The target was a DUF3060 domain-containing protein from Mycobacterium sp. ITM-2017-0098, possibly represented by a single domain.

Target sequence: MCNQGAVSVSGVDNTIEIQGSCATVTVSGIENIVTVDSAGTIRASGFDNQITYRSGTPEITESGTGNTVEQG

The site spanned short strands and glycine-rich loops. It combined exposed backbone, notably from Ser63 to Asn67, with hydrophobic Val12, Ile30 and Phe47 and acidic Glu31, Asp48 and Glu62.

Starting antibody Fv: VH: QVQLQQSGAELVKPGASVKISCKASGVTYTKDITNWVKQRPGKGLEWIGQIDSDRGTTNYNGKFKGKATLTADKSSSTAYMQLSSLSSEDSAVYFCARYLRPGRGEMEFYWGQGTSVTVSS VL: DIQMTQTTSSLSASLGDRVTISCRASQDINKNLNWYQQKPDGTVKLLIYYTSILYSGVPSRFSGSGSGTDYSLTISNLEQEDIATYFCQQGYDNPLTFGGGTKLEIK

Predicted starting complex, target first:
């Protein structure tokens, strides 16, 4: 549940769905799968994390190896 | 099971360019990301950048923008790095370090054997 | 850029010893810390990723720990084949950066 807040997801092999509009979403760690409705900023790092946003035009930063951020 | 083979040593003159290859043998991969790393004698390791062979995207260390150009040939499982306008500061061993994910296997992460580049005056 | 510091550049130990190599990041890297081994012949292998996950085929005498900015690699029951230089590397923020390395010698 986001209301223009900041959300961080980390660890290994988590599947997380984030409702609402976030100011920032940060995902790190290994093989996490994250879906968010919308965000101002999305940051992915670590290994093989997959982030999907449903709407909006977030500022996207992909660091680390094998991370992806795509609209879906 | 995966073997990485980098192209051989290069002795080149200042101002020239070289293209280093890094070929992977083995099964088909669902992800294939090649990192390139520079090591000068007595120095640490510097990340040059990476290329995602499936997405066609590159990411560079700003220090190496304009110096290094990363490309890949997905059909031959070969990644390339071209170094341009070579100077003595570019003399180093260059490694590829590849993140490979076969369809149902664990991730595989291997370093190539290194390619020595010597820039002589 | 995130600076990675290995304050010990050289370490000497005996066969069978337990050694610990330290690595510090200039900011929190949220456990996105990898360890690599470079043998004297120049070959490099991944040992540990995400602080403590042992890469496939790596002997269990290698282990990693840490959080925040402080991380370590521990080698138990030191063997002759462990003569190498050990590098930490953060995978949290580009550009990816390495520590300066710790050279391990067996006396």
């Amino acid at each position: 549940m986001c209301n223009q807040g900041a959300v961080s997801v980390s660890g290994v092999d988590n599947t997380i769905e984030i409702q609402g509009s976030c100011a920032t979403v940060t995902v790190s760690g290994i093989e996490n799968i994250v879906t968010v409705d919308s965000a101002g900023t999305i940051r992915a790092s670590g290994f093989d994390n997959q982030i999907t946003y449903r709407s909006g035009t977030p500022e996207i930063t992909e660091s680390g190896t094998g991370n992806t951020v795509e609209q879906g | 099971q995966v073997q990485l083979q980098q192209s051989g040593a290069e002795l080149v003159k200042p101002g020239a360019s070289v293209k280093i290859s890094c070929k992977a043998s083995g099964v088909t991969y669902t992800k294939d990301i090649t990192n390139w790393v520079k090591q000068r004698p007595g120095k640490g390791l510097e990340w040059i950048g990476q290329i995602d062979s499936d997405r066609g995207t590159t990411n560079y260390n700003g220090k190496f923008k304009g110096k290094a150009t990363l490309t890949a040939d997905k059909s031959s499982s070969t990644a390339y790095m071209q170094l341009s306008s070579l100077s003595s500061e570019d003399s180093a061993v260059y490694f590829c370090a590849r993140y490979l994910r076969p369809g149902r296997g664990e991730m595989e992460f291997y370093w190539g054997q290194g390619t020595s580049v010597t820039v002589s005056s | 850029d995130i600076q990675m510091t290995q304050t010990t550049s050289s370490l000497s130990a005996s066969l069978g010893d337990r050694v610990t190599i330290s690595c510090r990041a200039s900011q929190d890297i949220n456990k996105n810390l990898n360890w690599y081994q470079q043998k004297p012949d120049g070959t490099v292998k991944l040992l540990i990723y995400y602080t403590s996950i042992l890469y496939s085929g790596v002997p269990s005498r290698f282990s990693g720990s840490g959080s925040g900015t402080d991380y370590s690699l521990t080698i138990s029951n030191l063997e002759q084949e462990d003569i190498a230089t050990y590098f930490c590397q953060q995978g949290y923020d580009n550009p990816l950066t390495f520590g300066g390395g710790t050279k391990l010698e067996i006396k």

Heavy- and light-chain residues carry the prefixes H: and L:, target residues have none, and numbering is sequential along each chain. All structures were modeled, so every binding effect is a prediction rather than a measurement. Each mutant was compared with its parent, the best design up to that point.

## Mutant 1

H:p.Arg55Tyr with L:p.Tyr50Thr was predicted to bind far worse. In the parent, H:Arg55 formed a salt bridge with Glu62, while L:Tyr50 covered Gly11, Val12, Gly29 and Ile30. Losing the charge and the ring plausibly mattered, but the mutant could not be placed reliably on the target.

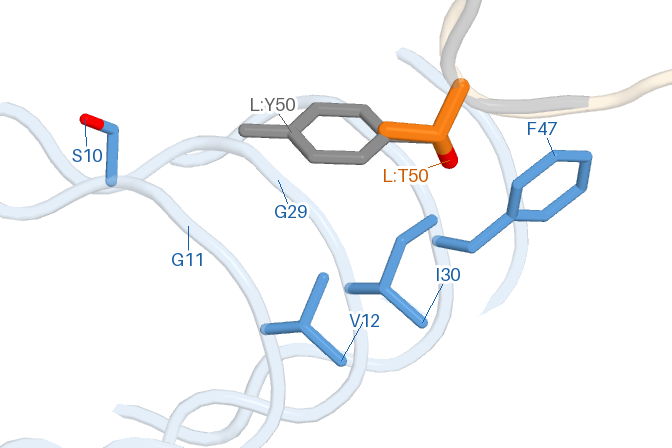
L:p.Tyr50Thr is overlaid on the parent's pose, with the old side chain gray, the new one orange and target residues, including Gly11, Val12 and Ile30, blue. Dashes in these pictures mark polar contacts in a single prediction; only those that persist from model to model count as bonds in the text.

## Mutant 2

Together, H:p.Ile33Gln and L:p.Asn94Asp were predicted to be deleterious. H:Gln33 gained hydrogen bonds to the Gly66 and Asn67 backbone but gave up packing against Thr65. L:Asp94 bonded to Ser63 but no longer to the Gly64 backbone, perhaps because aspartate lacks asparagine's amide donor.

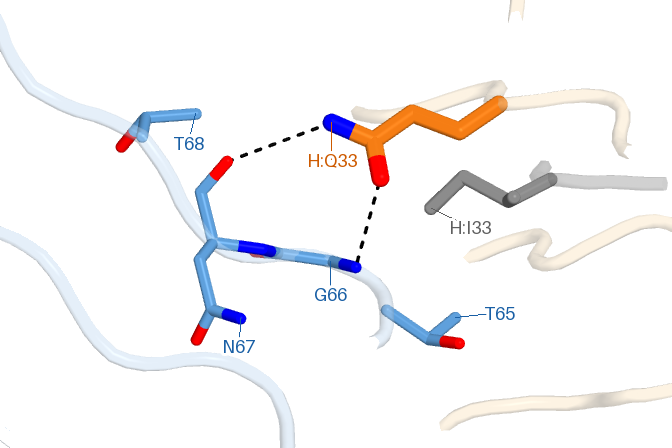
H:p.Ile33Gln is shown beside Thr65, Gly66 and Asn67.

## Mutant 3

The combination of H:p.Tyr99Phe, L:p.Tyr49Leu and L:p.Gly91Lys was predicted to bind worse. H:Phe99 and L:Leu49 preserved their packing, and L:Lys91 reached Phe47 and Thr65. However, the hydrogen bond from H:Tyr99 to Asp48 disappeared, as did the H:Arg101 salt bridge with Glu31, possibly outweighing the gains.

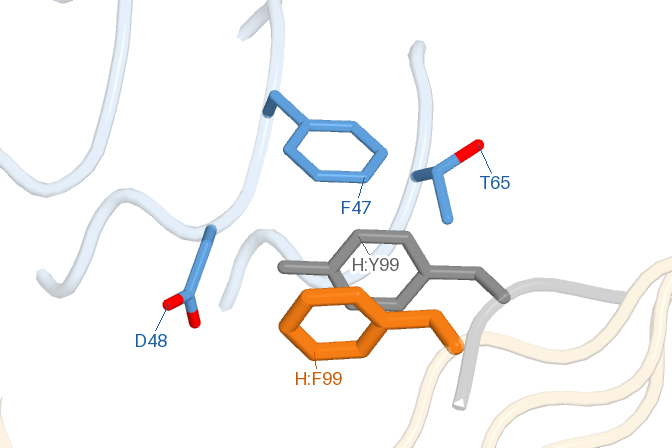
H:p.Tyr99Phe is shown with Phe47, Asp48 and Thr65.

## Mutant 4

H:p.Lys31Tyr, H:p.Arg55Phe and L:p.Leu96Tyr were jointly predicted to be strongly deleterious. No dependable pose emerged. Aromatic rings had replaced the cationic partners of Asp48 and Glu62, suggesting a loss of charge complementarity.

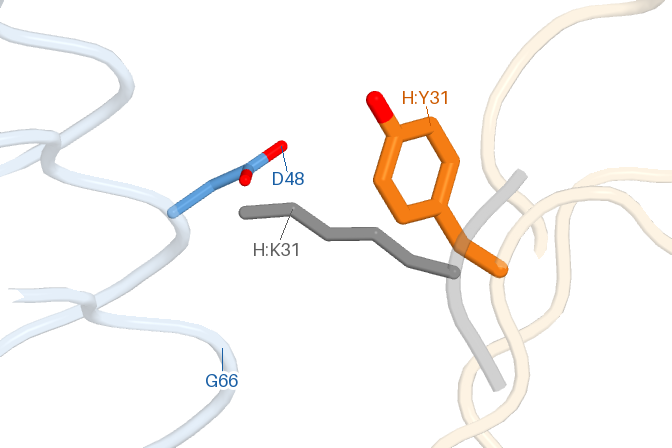
H:p.Lys31Tyr is overlaid on the parent's pose near Asp48 and Gly66.

## Mutant 5

With H:p.Asn59Lys and L:p.Gly91His, the Fv was predicted to bind better, and it became the parent. H:Lys59 formed a salt bridge with Glu62, which asparagine had only grazed. L:His91 kept the backbone hydrogen bond with Gly46, while its ring packed against Phe47 and Gly64 and bonded to Thr65. Either the added charge or the filled space could have accounted for the gain.

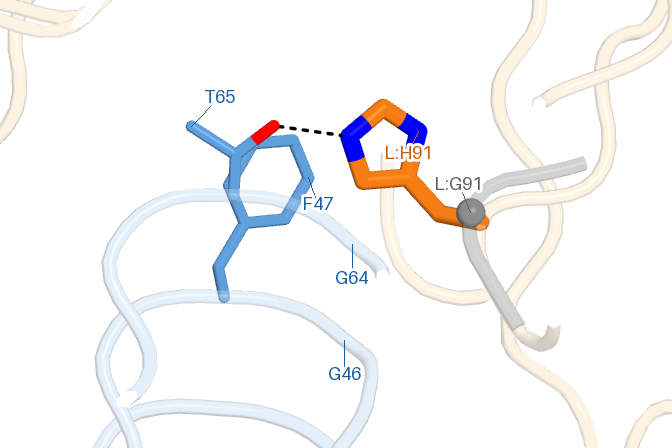
L:p.Gly91His is shown among Gly46, Phe47, Gly64 and Thr65.

## Mutant 6

A mutant carrying L:p.Tyr49Met, L:p.His91Trp and L:p.Tyr92Ala was predicted to bind much worse. L:Met49 added contact with Phe47, and L:Trp91 packed broadly but lost the Gly46 backbone bond. L:Ala92 relinquished Ser28, Arg43 and Ser45, and H:Arg55 switched from Glu62 to Glu70, suggesting a shifted interface.

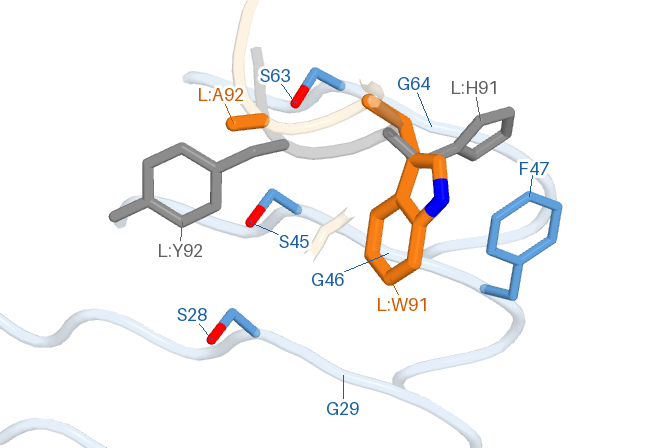
L:p.His91Trp and L:p.Tyr92Ala are shown near Ser28, Gly46 and Phe47.

## Mutant 7

For H:p.Lys31Asn, L:p.Asp93Gly and L:p.Leu96Trp, the predicted effect was deleterious. Salt bridges from H:Lys31 to Asp48 and from L:Asp93 to Arg43 vanished, and H:Arg55 lost its pairing with Glu62. A new bond between L:Trp96 and the Ser63 backbone apparently did not compensate.

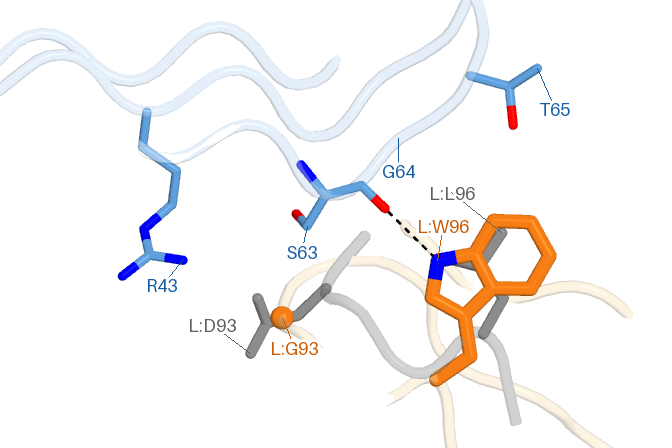
L:p.Leu96Trp and L:p.Asp93Gly are shown with Arg43, Ser63 and Gly64.

## Mutant 8

Combining H:p.Arg55Lys, H:p.Lys59Asn and L:p.His91Ala was predicted to be highly deleterious. H:Lys55 paired with Glu70 and H:Asn59 scarcely reached Glu62, leaving that acid without its former partners. L:Ala91 retained only the Gly46 backbone bond. Keeping a positive charge at H:55 thus did not preserve arginine's contacts in this combination.

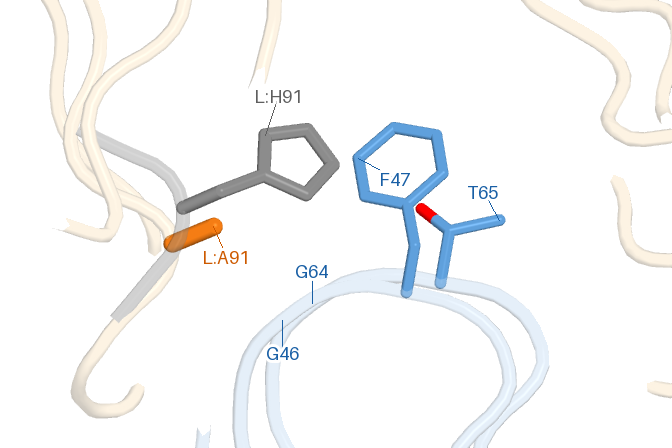
L:p.His91Ala is shown beside Gly46, Phe47 and Thr65.

## Mutant 9

The set H:p.Lys59Asn, L:p.His91Ala, L:p.Tyr92Phe and L:p.Asn94Asp was predicted to bind far worse. The H:Lys59 salt bridge and histidine packing were again removed. L:Phe92 lost Ser28 and Ser45, and L:Asp94 again lacked the Gly64 bond, so the cost could have been widely shared.

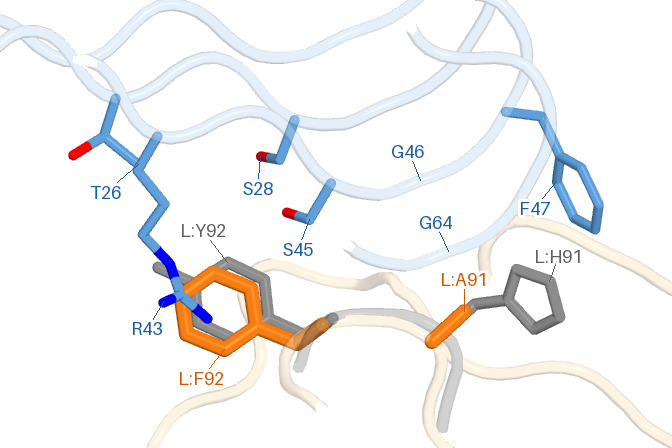
L:p.His91Ala and L:p.Tyr92Phe are shown near Arg43, Ser45 and Phe47.

## Mutant 10

Pairing L:p.His91Ala with L:p.Asn94Trp was predicted to be strongly deleterious. Alanine gave up the packing against Phe47. L:Trp94 traded the Gly64 bond for contact with Glu62, while H:Lys59 lost that acid, possibly displaced by the bulky indole.

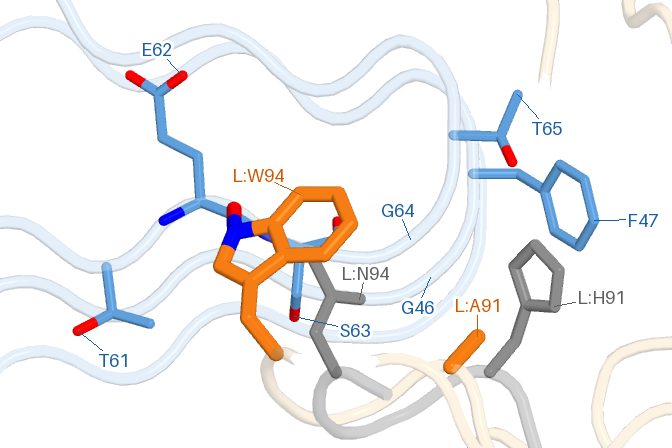
L:p.His91Ala and L:p.Asn94Trp are shown with Phe47, Glu62 and Ser63.

## Mutant 11

After H:p.Ile33Ser, H:p.Lys59Asn and L:p.His91Tyr, the Fv was predicted to bind much worse. The small H:Ser33 hardly met Thr65 and Gly66, and H:Asn59 could not form a salt bridge. L:Tyr91 still packed against Phe47 but, like tryptophan, lost the Gly46 backbone bond, suggesting that larger rings fitted poorly.

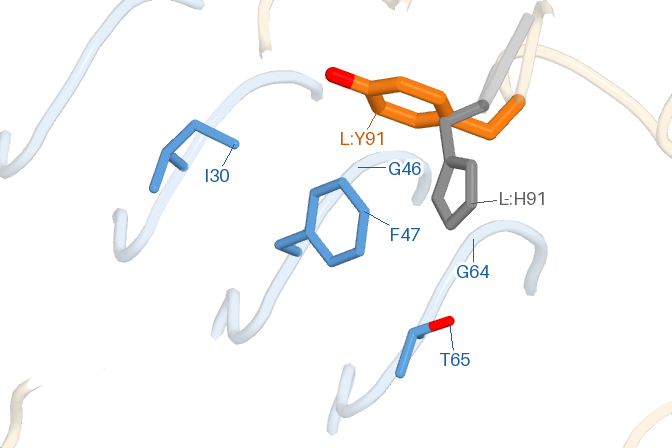
L:p.His91Tyr is shown among Gly46, Phe47 and Gly64.

## Mutant 12

H:p.Ile33Leu, L:p.Asn34Gly and L:p.Tyr50Phe together were predicted to be highly deleterious. H:Leu33 and L:Phe50 retained their packing, but the latter, lacking a hydroxyl, lost the Gly11 backbone bond. L:Gly34 no longer touched Phe47. Both losses may have contributed, although neither was tested alone.

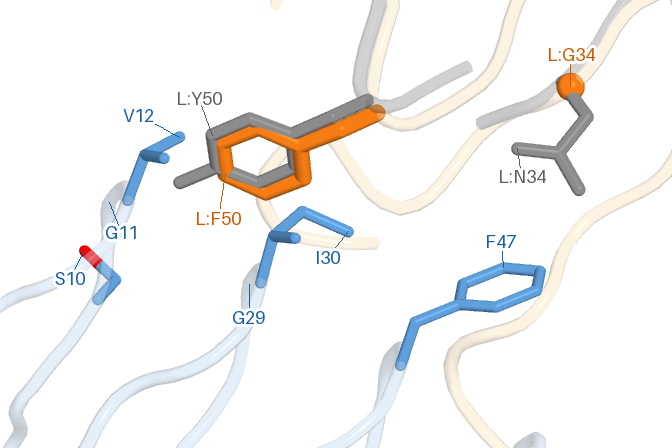
L:p.Tyr50Phe and L:p.Asn34Gly are shown near Gly11, Ile30 and Phe47.

## Mutant 13

The mutant with L:p.Asn32Leu, L:p.His91Asn and L:p.Asn94Thr was predicted to bind far worse. L:Leu32 exchanged hydrogen bonds to Ser28 and Gly29 for packing. L:Asn91 kept only the Gly46 bond, L:Thr94 lost its hold on Ser63 and Gly64, and H:Arg55 moved to Glu70, consistent with a looser grip on that loop.

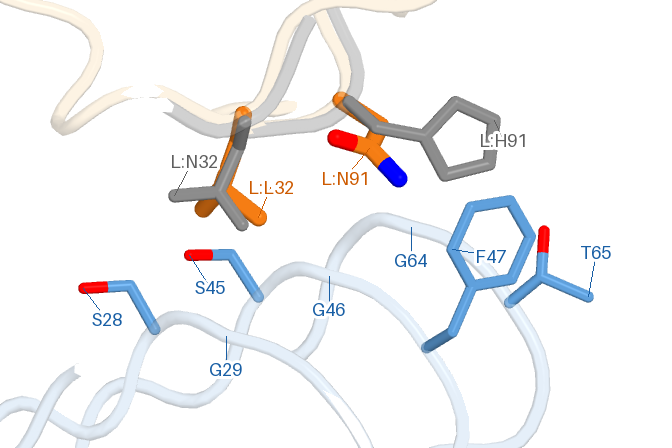
L:p.His91Asn and L:p.Asn32Leu are shown with Ser28, Gly46 and Phe47.

## Mutant 14

Collectively, L:p.Asn32Glu, L:p.His91Gln, L:p.Asp93Glu and L:p.Asn94Ser were predicted to be strongly deleterious. L:Glu32 gained a bond to Ser45, and L:Glu93 still paired with Arg43. The likelier liabilities were L:Gln91, which lost the Gly46 backbone bond, and L:Ser94, which merely brushed Glu62 and Ser63.

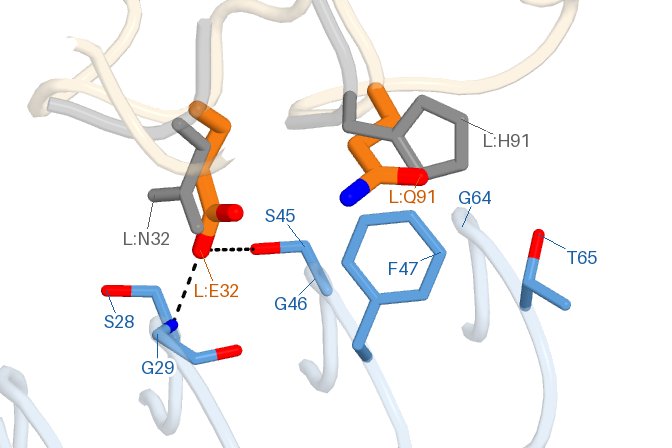
L:p.His91Gln and L:p.Asn32Glu are shown beside Ser28, Ser45 and Gly46.

## Mutant 15

With H:p.Lys31Tyr, H:p.Arg101Lys and L:p.Asn94Ser, binding was predicted to be much worse. H:Lys101 preserved the salt bridges with Glu31 and Asp48, whereas H:Tyr31 hydrogen-bonded to Asp48 without a complementary charge. L:Ser94 again lacked asparagine's bonds, and H:Lys59 lost Glu62. These polar losses plausibly explained the decline.

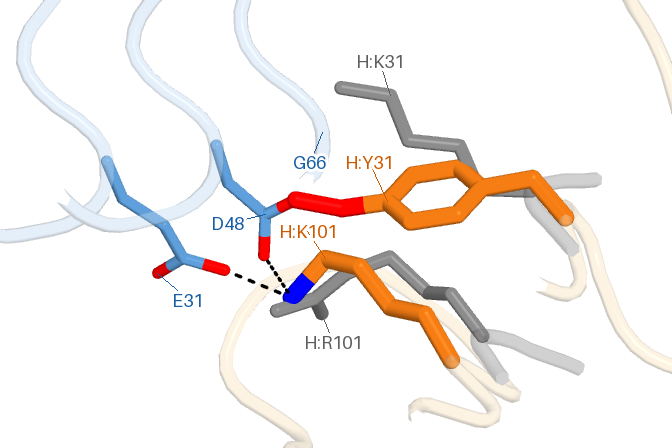
H:p.Arg101Lys and H:p.Lys31Tyr are shown with Glu31, Asp48 and Gly66.

## Mutant 16

H:p.Ile33Val, H:p.Gly105Arg, H:p.Glu106Arg and L:p.Asn32Leu were jointly predicted to be beneficial and were carried forward. L:Leu32 replaced hydrogen bonding with packing across Ser28, Gly29, Ser45 and Gly46, as in mutant 13, but now with L:His91 and L:Asn94 intact. H:Val33 retained Thr65, and H:Met107 reached Phe47. H:Arg105 only skimmed Glu31 and H:Arg106 made no stable contact, although their charge may have suited the acidic site. No edit could be credited individually.

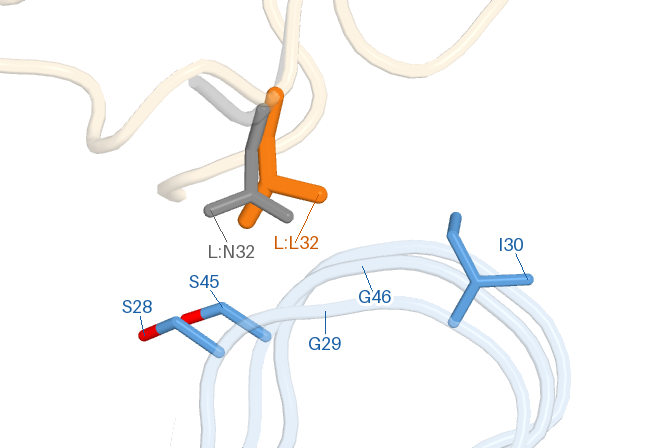
L:p.Asn32Leu is shown against Ser28, Gly29, Ser45 and Gly46.

## Mutant 17

Adding L:p.Asn30Gly, L:p.Asn34Thr and L:p.Asp93Gln gave an Fv predicted to bind better than the new parent, and all were retained. L:Thr34 maintained packing against Phe47, but L:Gly30 left Ser28, and L:Gln93 lost the Arg43 salt bridge and Ser63 hydrogen bond. L:His91 also lost Gly64 and Thr65. The contacts did not explain the improvement.

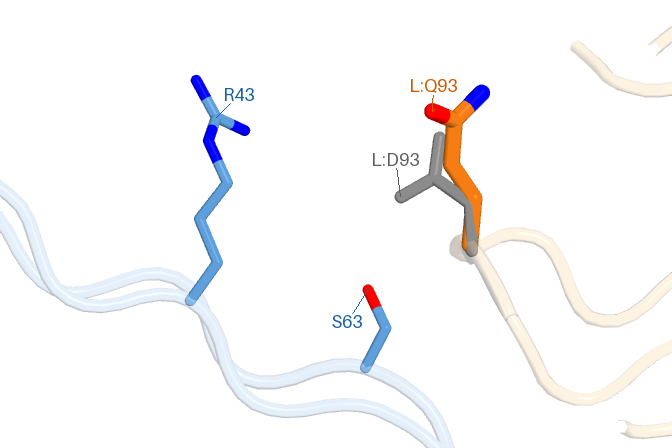
L:p.Asp93Gln is shown near Arg43 and Ser63.

## Final design and interface preferences

Mutant 17 was the best design overall. It combined the edits of mutants 5, 16 and 17 and was predicted to bind far better than the starting Fv, with a confidently modeled interface.

Final sequence: VH: QVQLQQSGAELVKPGASVKISCKASGVTYTKDVTNWVKQRPGKGLEWIGQIDSDRGTTKYNGKFKGKATLTADKSSSTAYMQLSSLSSEDSAVYFCARYLRPGRRRMEFYWGQGTSVTVSS VL: DIQMTQTTSSLSASLGDRVTISCRASQDIGKLLTWYQQKPDGTVKLLIYYTSILYSGVPSRFSGSGSGTDYSLTISNLEQEDIATYFCQQHYQNPLTFGGGTKLEIK

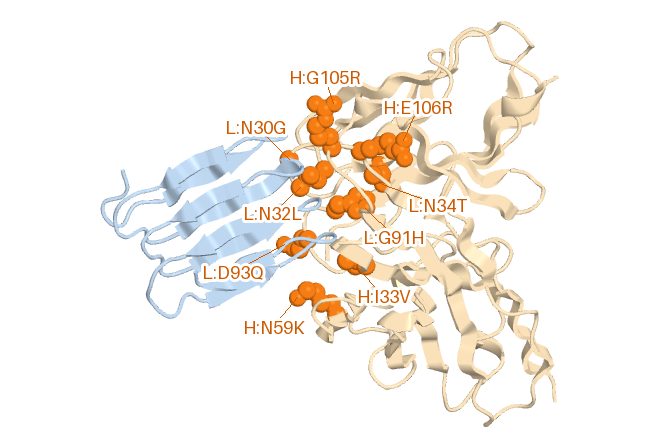
The final complex is shown with the target pale blue, the Fv pale orange and side chains that differ from the start as orange spheres.

Because edits always came in groups, positional preferences remained inferences. The predictions favored cations facing the target's acids: H:Lys31 at Asp48, H:Arg101 at Glu31 and Asp48, and H:Arg55 at Glu62. H:Lys59 accompanied an improvement, although it was not among the final contacts.

Around Phe47 and Ile30, they favored tyrosines that both packed and hydrogen-bonded (H:Tyr99 and L:Tyr50), supported by L:Tyr49, H:Met107 and a small side chain at L:34. The glycine-rich surfaces accommodated aliphatic H:Val33 and L:Leu32, while amides at H:Gln50 and L:Asn94 engaged the Gly64 backbone. At L:91, histidine reached Phe47 while preserving the Gly46 backbone bond.

The Arg43 salt bridge appeared dispensable. The predictions disfavored combinations that removed cations from Asp48 or Glu62, stripped the hydroxyl from H:Tyr99 or L:Tyr50, placed polar residues at H:33, or replaced L:His91, L:Tyr92 or L:Asn94.